Fitting a nanobody to a Corynebacterium DUF5318 protein

A surface that mixes hydrophobic side chains, charged groups and exposed backbone poses a chemical problem: a binder must cover the nonpolar parts while replacing the hydrogen bonds that the polar parts made with water. Here that surface belongs to a DUF5318 domain-containing protein from Corynebacterium, and the binder is a nanobody.

Target: MAYKHVVSHAWERAQHLRQLRAGQLQREEVCDADFLLRAAAEHHGVAMQQDCPICGGPLTLTRWIYGDNLGRRSGSARSEQEIADLVAEGLEFTVHNVEVCRECRWNHLIRAATACAAC

Starting nanobody: QVQLQESGGGLVQAGGSLRLSCAASGRTYNIAIMGWFRQAPGKEREFVTAIMALPTYRNYADSVKGRFTISRDNAKNTAYLQMNSLKPEDTAVYYCAGGSSSGWDTIKDYSYWGQGTQVTVSS

In silico complex, binder last:
């Protein structure tokens, strides 16, 4: 399995953090992880080395899959192994890597890519 | 197939406010991001704002930042655009868009489009 068309969202993340520190964004605008995202972090999440940029708590990575060829599986959180299994079925689809803090509900997209067989 | 329907457009005086809605129906699980674009007479369609369905983050064009706020109700598959401090240069047809792309600020990032709603801001 491989990833292609990788887009980093690190710049947007840094910009939002600068805006928050400057008072141009409020904490409530970025600490709004909803129930589904928090549940995915708990059950499918992987611990990150970075701590939450807002509260210093543990930060969790979640993976979300999207594609017309996924049917009802589109819009769901998946483990890396589950993504690999779907690729092995011959599917190609978008994966969004989203960080979540379960303590303060900070969340941000950090990377988007296309999951594919050997590219 | 996803259908997007805009509502809430109209005529408003400069300095006024409008709230646009975009309701998504059909295979809405294919929508990772919802956005708004606008097209003024004689100009190209331009990015205004976008919100991810999951995770919850927002991006704004510089020209609307601080005046426009995008929000979503995932239970209703609906995005909202609150437009405050409206100016005559905000006059345009506003299009709702939905997509599952890696990007968010270009027309190519979006697969589904509404028919548009007219917003007119008079002096």
């Amino acid at each position: 399995m491989a990833y292609k068309h990788v887009v980093s969202h690190a710049w947007e993340r840094a910009q939002h953090l600068r805006q928050l520190r400057a008072g141009q964004l409020q904490r409530e605008e970025v600490c709004d992880a909803d129930f589904l995202l928090r549940a995915a972090a708990e059950h499918h999440g992987v611990a990150m080395q970075q701590d939450c940029p807002i509260c210093g708590g543990p930060l969790t990575l979640t993976r979300w899959i999207y594609g017309d060829n996924l049917g009802r599986r589109s819009g769901s959180a998946r483990s890396e192994q589950e993504i690999a299994d779907l690729v092995a079925e011959g599917l190609e689809f978008t994966v969004h890597n989203v960080e979540v803090c379960r303590e303060c509900r900070w969340n941000h997209l950090i990377r988007a890519a296309t999951a594919c067989a050997a590219c | 197939q996803v259908q997007l329907q805009e509502s809430g457009g109209g005529l408003v005086q400069a300095g006024g406010s409008l709230r646009l809605s975009c309701a998504a129906s059909g295979r809405t699980y294919n929508i990772a991001i919802m956005g708004w674009f606008r097209q003024a007479p004689g100009k190209e369609r331009e990015f205004v704002t976008a919100i991810m369905a999951l995770p919850t983050y927002r991006n704004y064009a510089d020209s609307v930042k601080g005046r426009f706020t995008i929000s979503r109700d995932n239970a209703k598959n609906t995005a909202y655009l609150q437009m405050n401090s409206l100016k005559p240069e905000d006059t345009a047809v506003y299009y709702c868009a939905g997509g599952s792309s890696s990007g968010w600020d270009t027309i190519k990032d979006y697969s589904y489009w509404g028919q548009g709603t007219q917003v007119t801001v008079s002096s």

All structures and all shifts in binding are computed predictions, and none has been checked by measurement. Numbering is sequential along each chain. Each step alters the parent, the best design so far; changed residues are the binder's, and the residues they touch are the target's.

Step 1 is Y29->N/L54->M/T56->S/G103->E. In CDR1, Y29 rests on target G71, R72 and S74. In CDR2, L54 packs against L36 and W64, and T56 hydrogen-bonds to D32 and N107. G103 in CDR3 has no lasting contact. Following these changes, the complex shows improved predicted binding, and the variant becomes the parent. N29 bonds to the backbone of G71 and S74, M54 also reaches L37, and E103 meets V7, although S56 only grazes D32. No single change can take the credit.

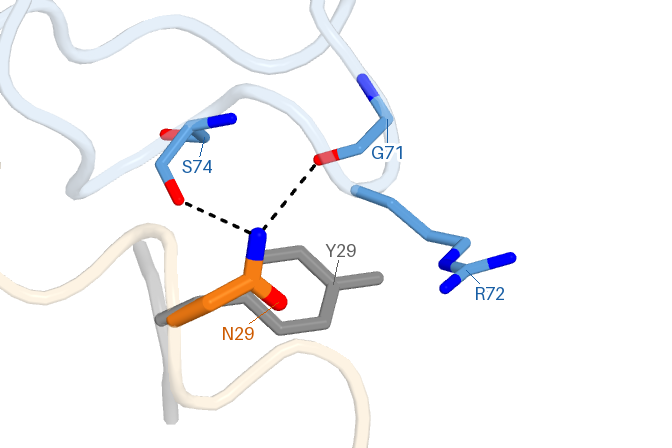
Y29->N beside target G71, R72 and S74, with the old side chain gray, the new one orange and the target's residues blue. Each close-up shows one of several predicted models, with close polar atoms joined by dashes; some don't hold up in repeat predictions, and the text doesn't count them.

Step 2 is R27->Y/N30->G/Y57->N/W104->P. R27 skims target D68 and G71, N30 bonds to G67, D68 and S74, Y57 lies against H16, and W104 bonds to E12. The modeled complex suggests that this set loosens binding, so the parent stays. N57 finds the backbone of N107 and L109, but that probably cannot repay the hydrogen bonds surrendered by G30 and P104.

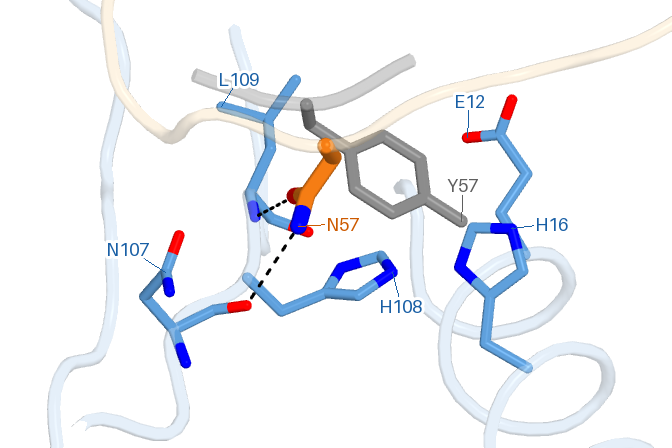
Y57->N with target E12, H16, N107, H108 and L109.

Step 3 is N29->F/R58->K/S101->D/S102->D. N29 holds the backbone of target G71 and S74, R58 has no persistent partner, S101 brushes H96, and S102 bonds to H9. The combination seems strongly unfavorable to predicted binding and is discarded. The variant cannot be placed reliably on the target, so contacts offer no explanation; partly burying adjacent carboxylates is one possible cost.

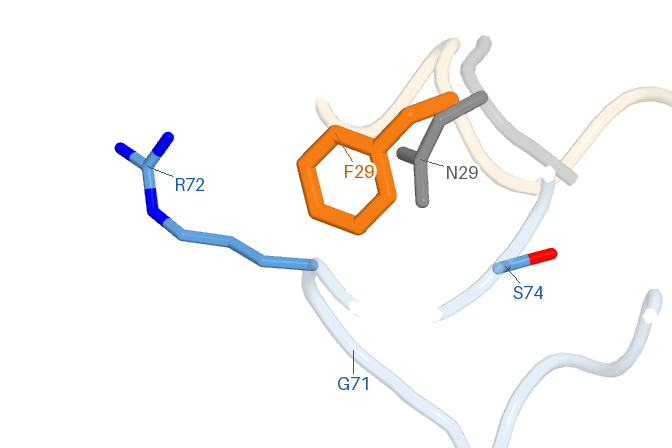
N29->F with target G71, R72 and S74.

Step 4 is R27->Y/I31->Y/M54->I/P55->E. R27 and I31 lie at the fringe, M54 covers target L36, L37 and W64, and P55 sits against V98 and N107 through L109. After these changes, predicted binding is greatly impaired, and the parent is kept. Again no trustworthy pose emerges. A charge in the largely nonpolar seat of P55 is a plausible culprit, though not an isolated one.

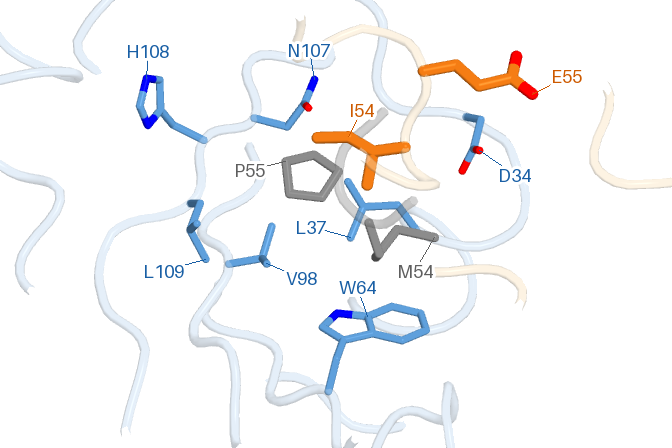
P55->E and M54->I, laid onto the parent's pose, near target L37, W64, V98 and L109.

Step 5 is A53->V/P55->V/S56->T/E103->G. A53 grazes target Y66, P55 occupies its seat by V98, S56 skims D32, and E103 touches V7. The model suggests that binding is essentially unchanged, and the parent stands. V55 keeps most of the proline's contacts and T56 bonds to D32 and N107, while G103 lets go of V7. Gains and losses may cancel.

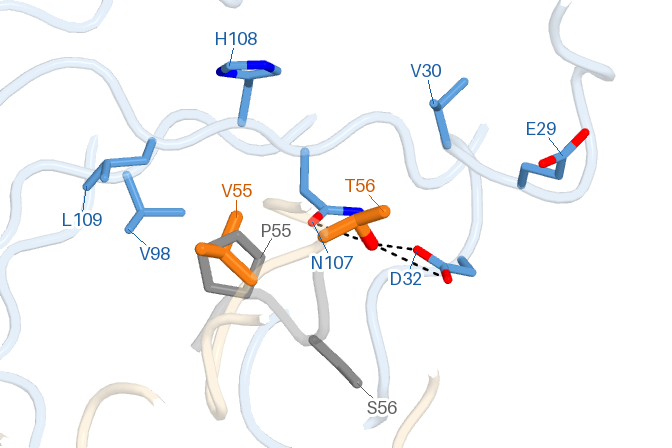
P55->V and S56->T with target D32, V98, N107 and H108.

Step 6 is P55->V/Y57->T, replacing the proline beside target V98 and the tyrosine against H16. The pair appears favorable to predicted binding and is carried forward. V55 packs against V98, N107 and H108, T57 touches L109 and bonds to its backbone, and binder S56 now bonds to D32 and N107. The shorter residue at 57 may let CDR2 settle along this target strand.

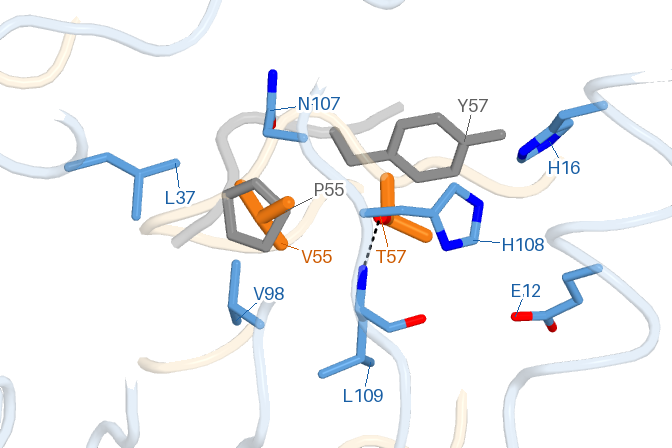
P55->V and Y57->T with target H16, V98, N107, H108 and L109.

Step 7 is I31->F/S102->R. I31 just reaches target Y66, and S102 bonds to H9. With these changes, the complex shows impaired predicted binding, and neither is kept. F31 adds no contact, whereas R102 spreads over H5, V7, A112 and A113. Binder N29 and T57 lose contacts, so the added bulk may disturb the fit elsewhere.

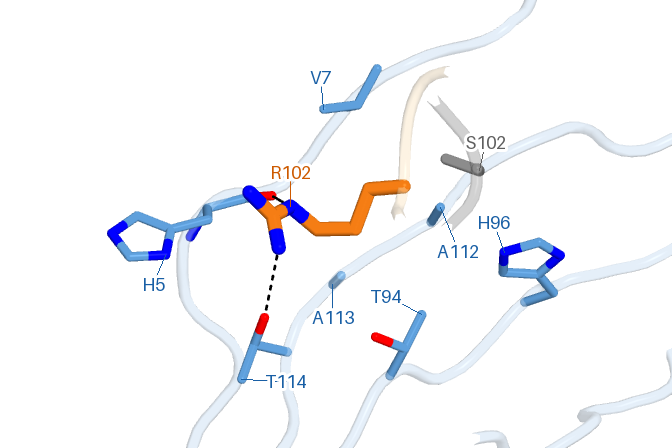
S102->R with target H5, V7, A112 and A113.

Step 8 is A32->H/M54->L/N59->H/S102->T. Binder A32 packs against target Y66, M54 against L36 and W64, N59 grazes E12, and S102 bonds to H9. The modeled complex suggests much looser binding, so the parent remains. H32 extends to H96, L54 trades L36 for L37, and T102 meets A112 but leaves H9. Binder T57 loses its bond to L109, perhaps because the histidine at 32 props the surfaces apart.

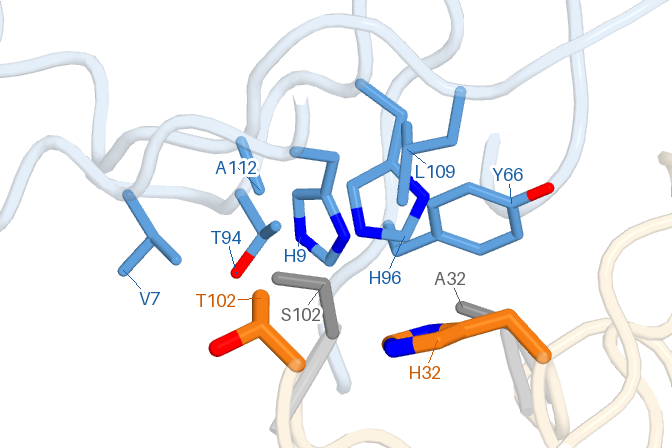
S102->T and A32->H with target H9, Y66, H96 and A112.

Step 9 is A53->E alone, at a CDR2 residue in slight contact with target Y66. The change seems unfavorable to predicted binding and is dropped. E53 finds no stable partner, and binder T57 no longer packs against L109. Since valine was tolerated here in step 5, the likely trouble is an unpaired charge or the longer side chain.

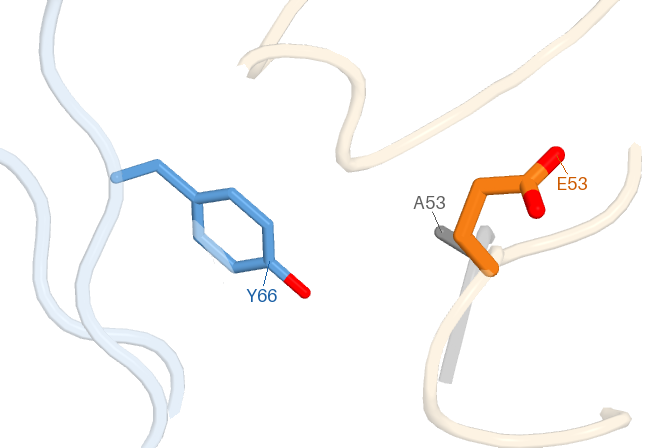
A53->E beside target Y66.

Step 10 is A32->T/S56->K. Binder A32 rests on target Y66, and S56 bonds to target D32 and N107. Following the changes, predicted binding is severely impaired, and the parent is retained. K56 forms a salt bridge with D34, and T32 reaches H96 as the histidine did, but CDR3 loses contacts with H9 and V7. Crowding at either position could outweigh the new ion pair.

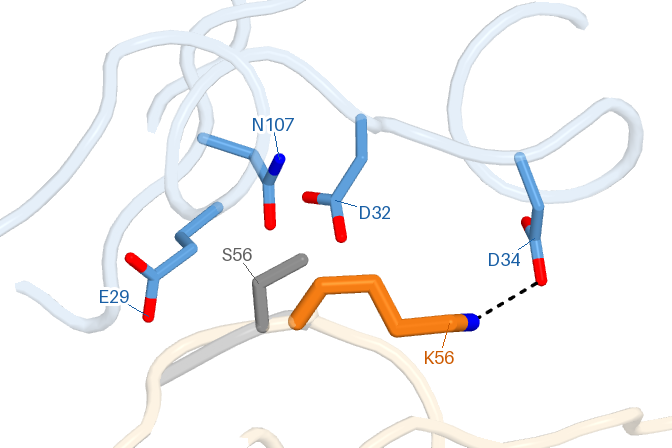
S56->K with target E29, D32, D34 and N107.

Step 11 is M54->F/S102->T. M54 lies on target L36 and W64, and S102 bonds to H9. The model suggests that the pair tightens binding, and it enters the parent. F54 covers the same hydrophobic patch with a rigid ring, while T102 bonds to H9 through its own backbone and packs against A112 and A113. Both plausibly improve nonpolar packing, and threonine now looks an unlikely sole cause of the loss in step 8.

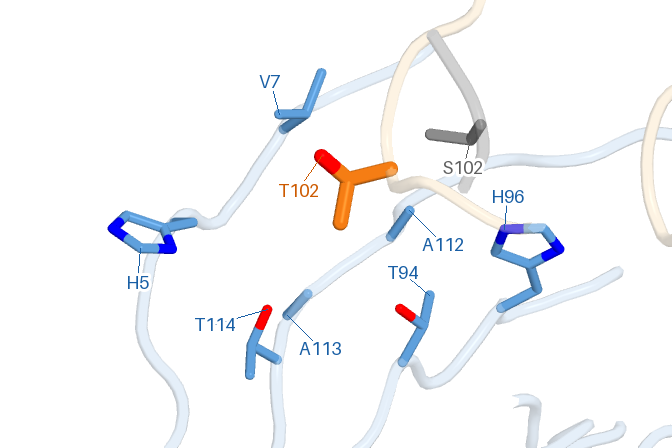
S102->T with target V7, A112 and A113.

Step 12 is T102->P/E103->D. T102 holds target H9, A112 and A113, and E103 touches V7. These changes appear unfavorable to predicted binding and are set aside. P102 packs more widely but has no backbone NH, and the bond to H9 disappears, as does that of binder S101 to H96. The shorter D103 hardly reaches V7. The extra packing apparently cannot replace these losses.

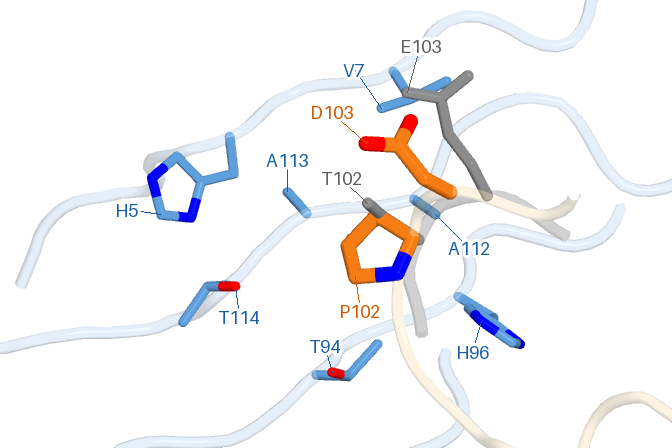
T102->P and E103->D with target V7, T94, A112 and A113.

Step 13 is S56->G. The serine touches target V30 and bonds to N107 through both side chain and backbone. After this change, the complex shows impaired predicted binding, so serine stays. G56 keeps only the bond made by its backbone. The side chain evidently contributes, probably through its hydroxyl and by limiting the loop's flexibility.

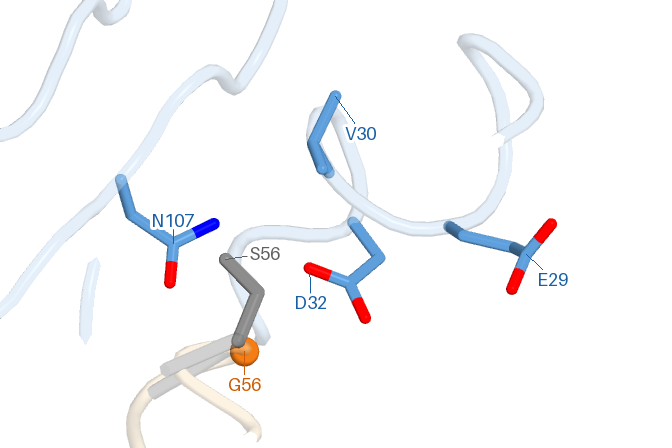
S56->G with target V30, D32 and N107.

Step 14 is N30->K/I31->L. N30 bonds to target D68, S74 and the backbone of G67, while I31 skims Y66. The modeled complex suggests far looser binding, and the parent is unchanged. L31 remains marginal, and K30 exchanges the whole network for a salt bridge with D68. Lysine probably cannot stand in for an amide that both donates and accepts hydrogen bonds.

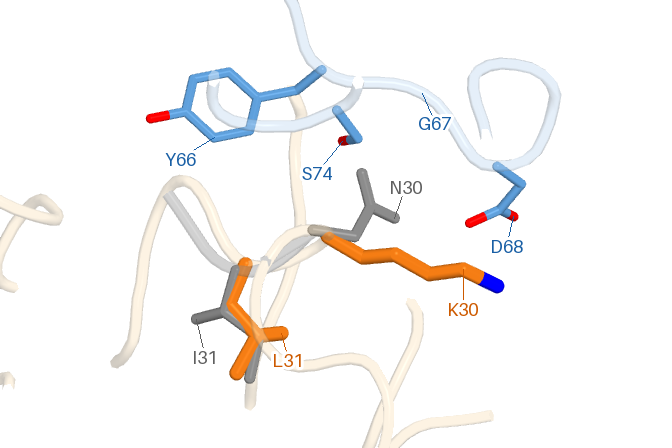
N30->K and I31->L with target Y66, G67, D68 and S74.

Step 15 is R27->Y/S56->N. R27 brushes target G71 and R72, and S56 sits by V30 and N107. The pair seems highly unfavorable to predicted binding and is not adopted. Y27 makes no lasting contact. N56 turns toward D32 and the backbone of E29, giving up the side-chain bond to N107. It may be too large, but Y27 has appeared only in losing variants and could share the blame.

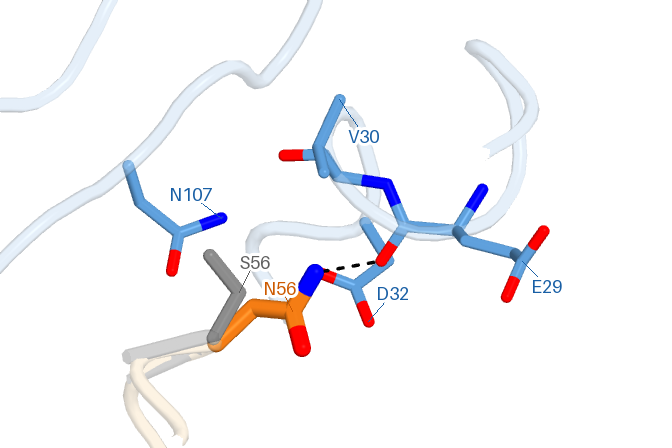
S56->N with target E29, V30, D32 and N107.

Step 16 is N29->Y, restoring the starting residue in place of an amide bonded to the backbone of target G71 and S74. Following this change, predicted binding is about the same, and N29 stays. Y29 packs against R72 and S74, while binder N30 loses its hold on G67. Ring packing and hydrogen bonding seem roughly interchangeable here.

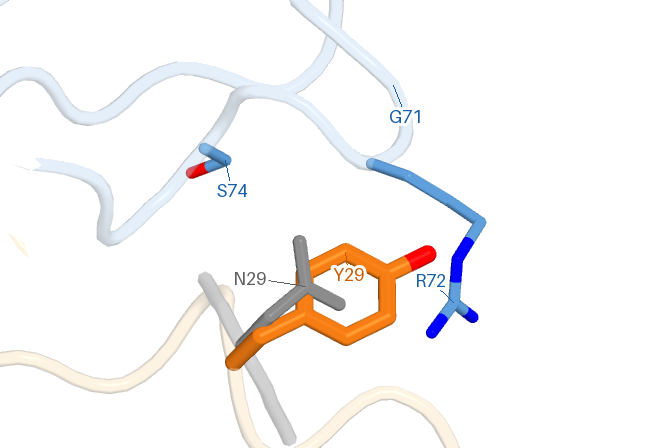
N29->Y with target G71, R72 and S74.

Step 17 is I33->Y, at a CDR1 residue packed against target H96. The model suggests that the change tightens binding, and it is kept. Y33 touches the same histidine, and binder W104 regains a bond to E12 while leaving L109. An aromatic ring may suit the imidazole better, though the contacts alone do not settle the cause.

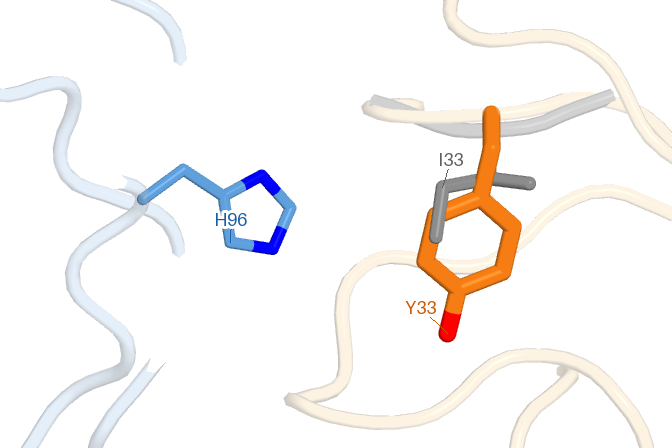
I33->Y beside target H96.

This variant is the best overall, with a confidently modeled interface and far better predicted binding than the start. It carries Y29->N/I33->Y/L54->F/P55->V/T56->S/Y57->T/S102->T/G103->E.

Final nanobody: QVQLQESGGGLVQAGGSLRLSCAASGRTNNIAYMGWFRQAPGKEREFVTAIMAFVSTRNYADSVKGRFTISRDNAKNTAYLQMNSLKPEDTAVYYCAGGSSTEWDTIKDYSYWGQGTQVTVSS

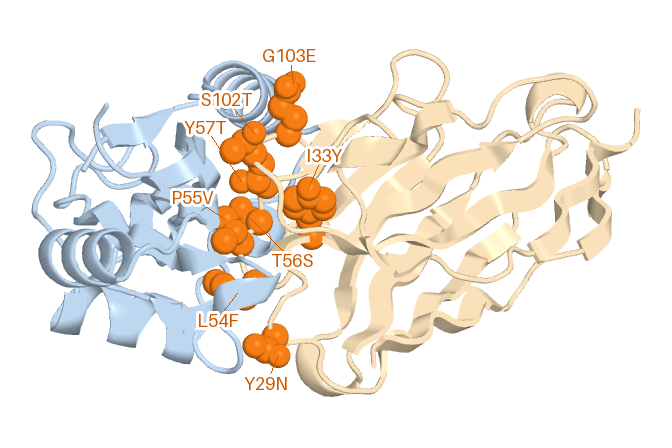
The whole final complex, with the target pale blue, the binder pale orange and side chains that differ from the start as orange spheres.

For this target, the predictions favor nonpolar cover flanked by short polar residues. In CDR2, that means F54 on target L36, L37 and W64, compact V55 by V98, and small hydroxyl residues at 56 and 57 along N107 through L109. In CDR1, it means N30 bridging target G67, D68 and S74, small A32 against Y66, and aromatic Y33 on H96; position 29 accepts asparagine or tyrosine. In CDR3, binder residues 100 to 102 keep backbone bonds to target T94, H96 and H9, with T102 against A112 and A113, and W104 bonded to E12.

The predictions disfavor glutamate at binder position 53 and glycine at 56. Less certainly, because these changes came in groups, they argue against bulk at 32 or 56, charge at 55, proline or charged residues at 102, tyrosine at 27, and trading the hydrogen bonds of N30 for a salt bridge.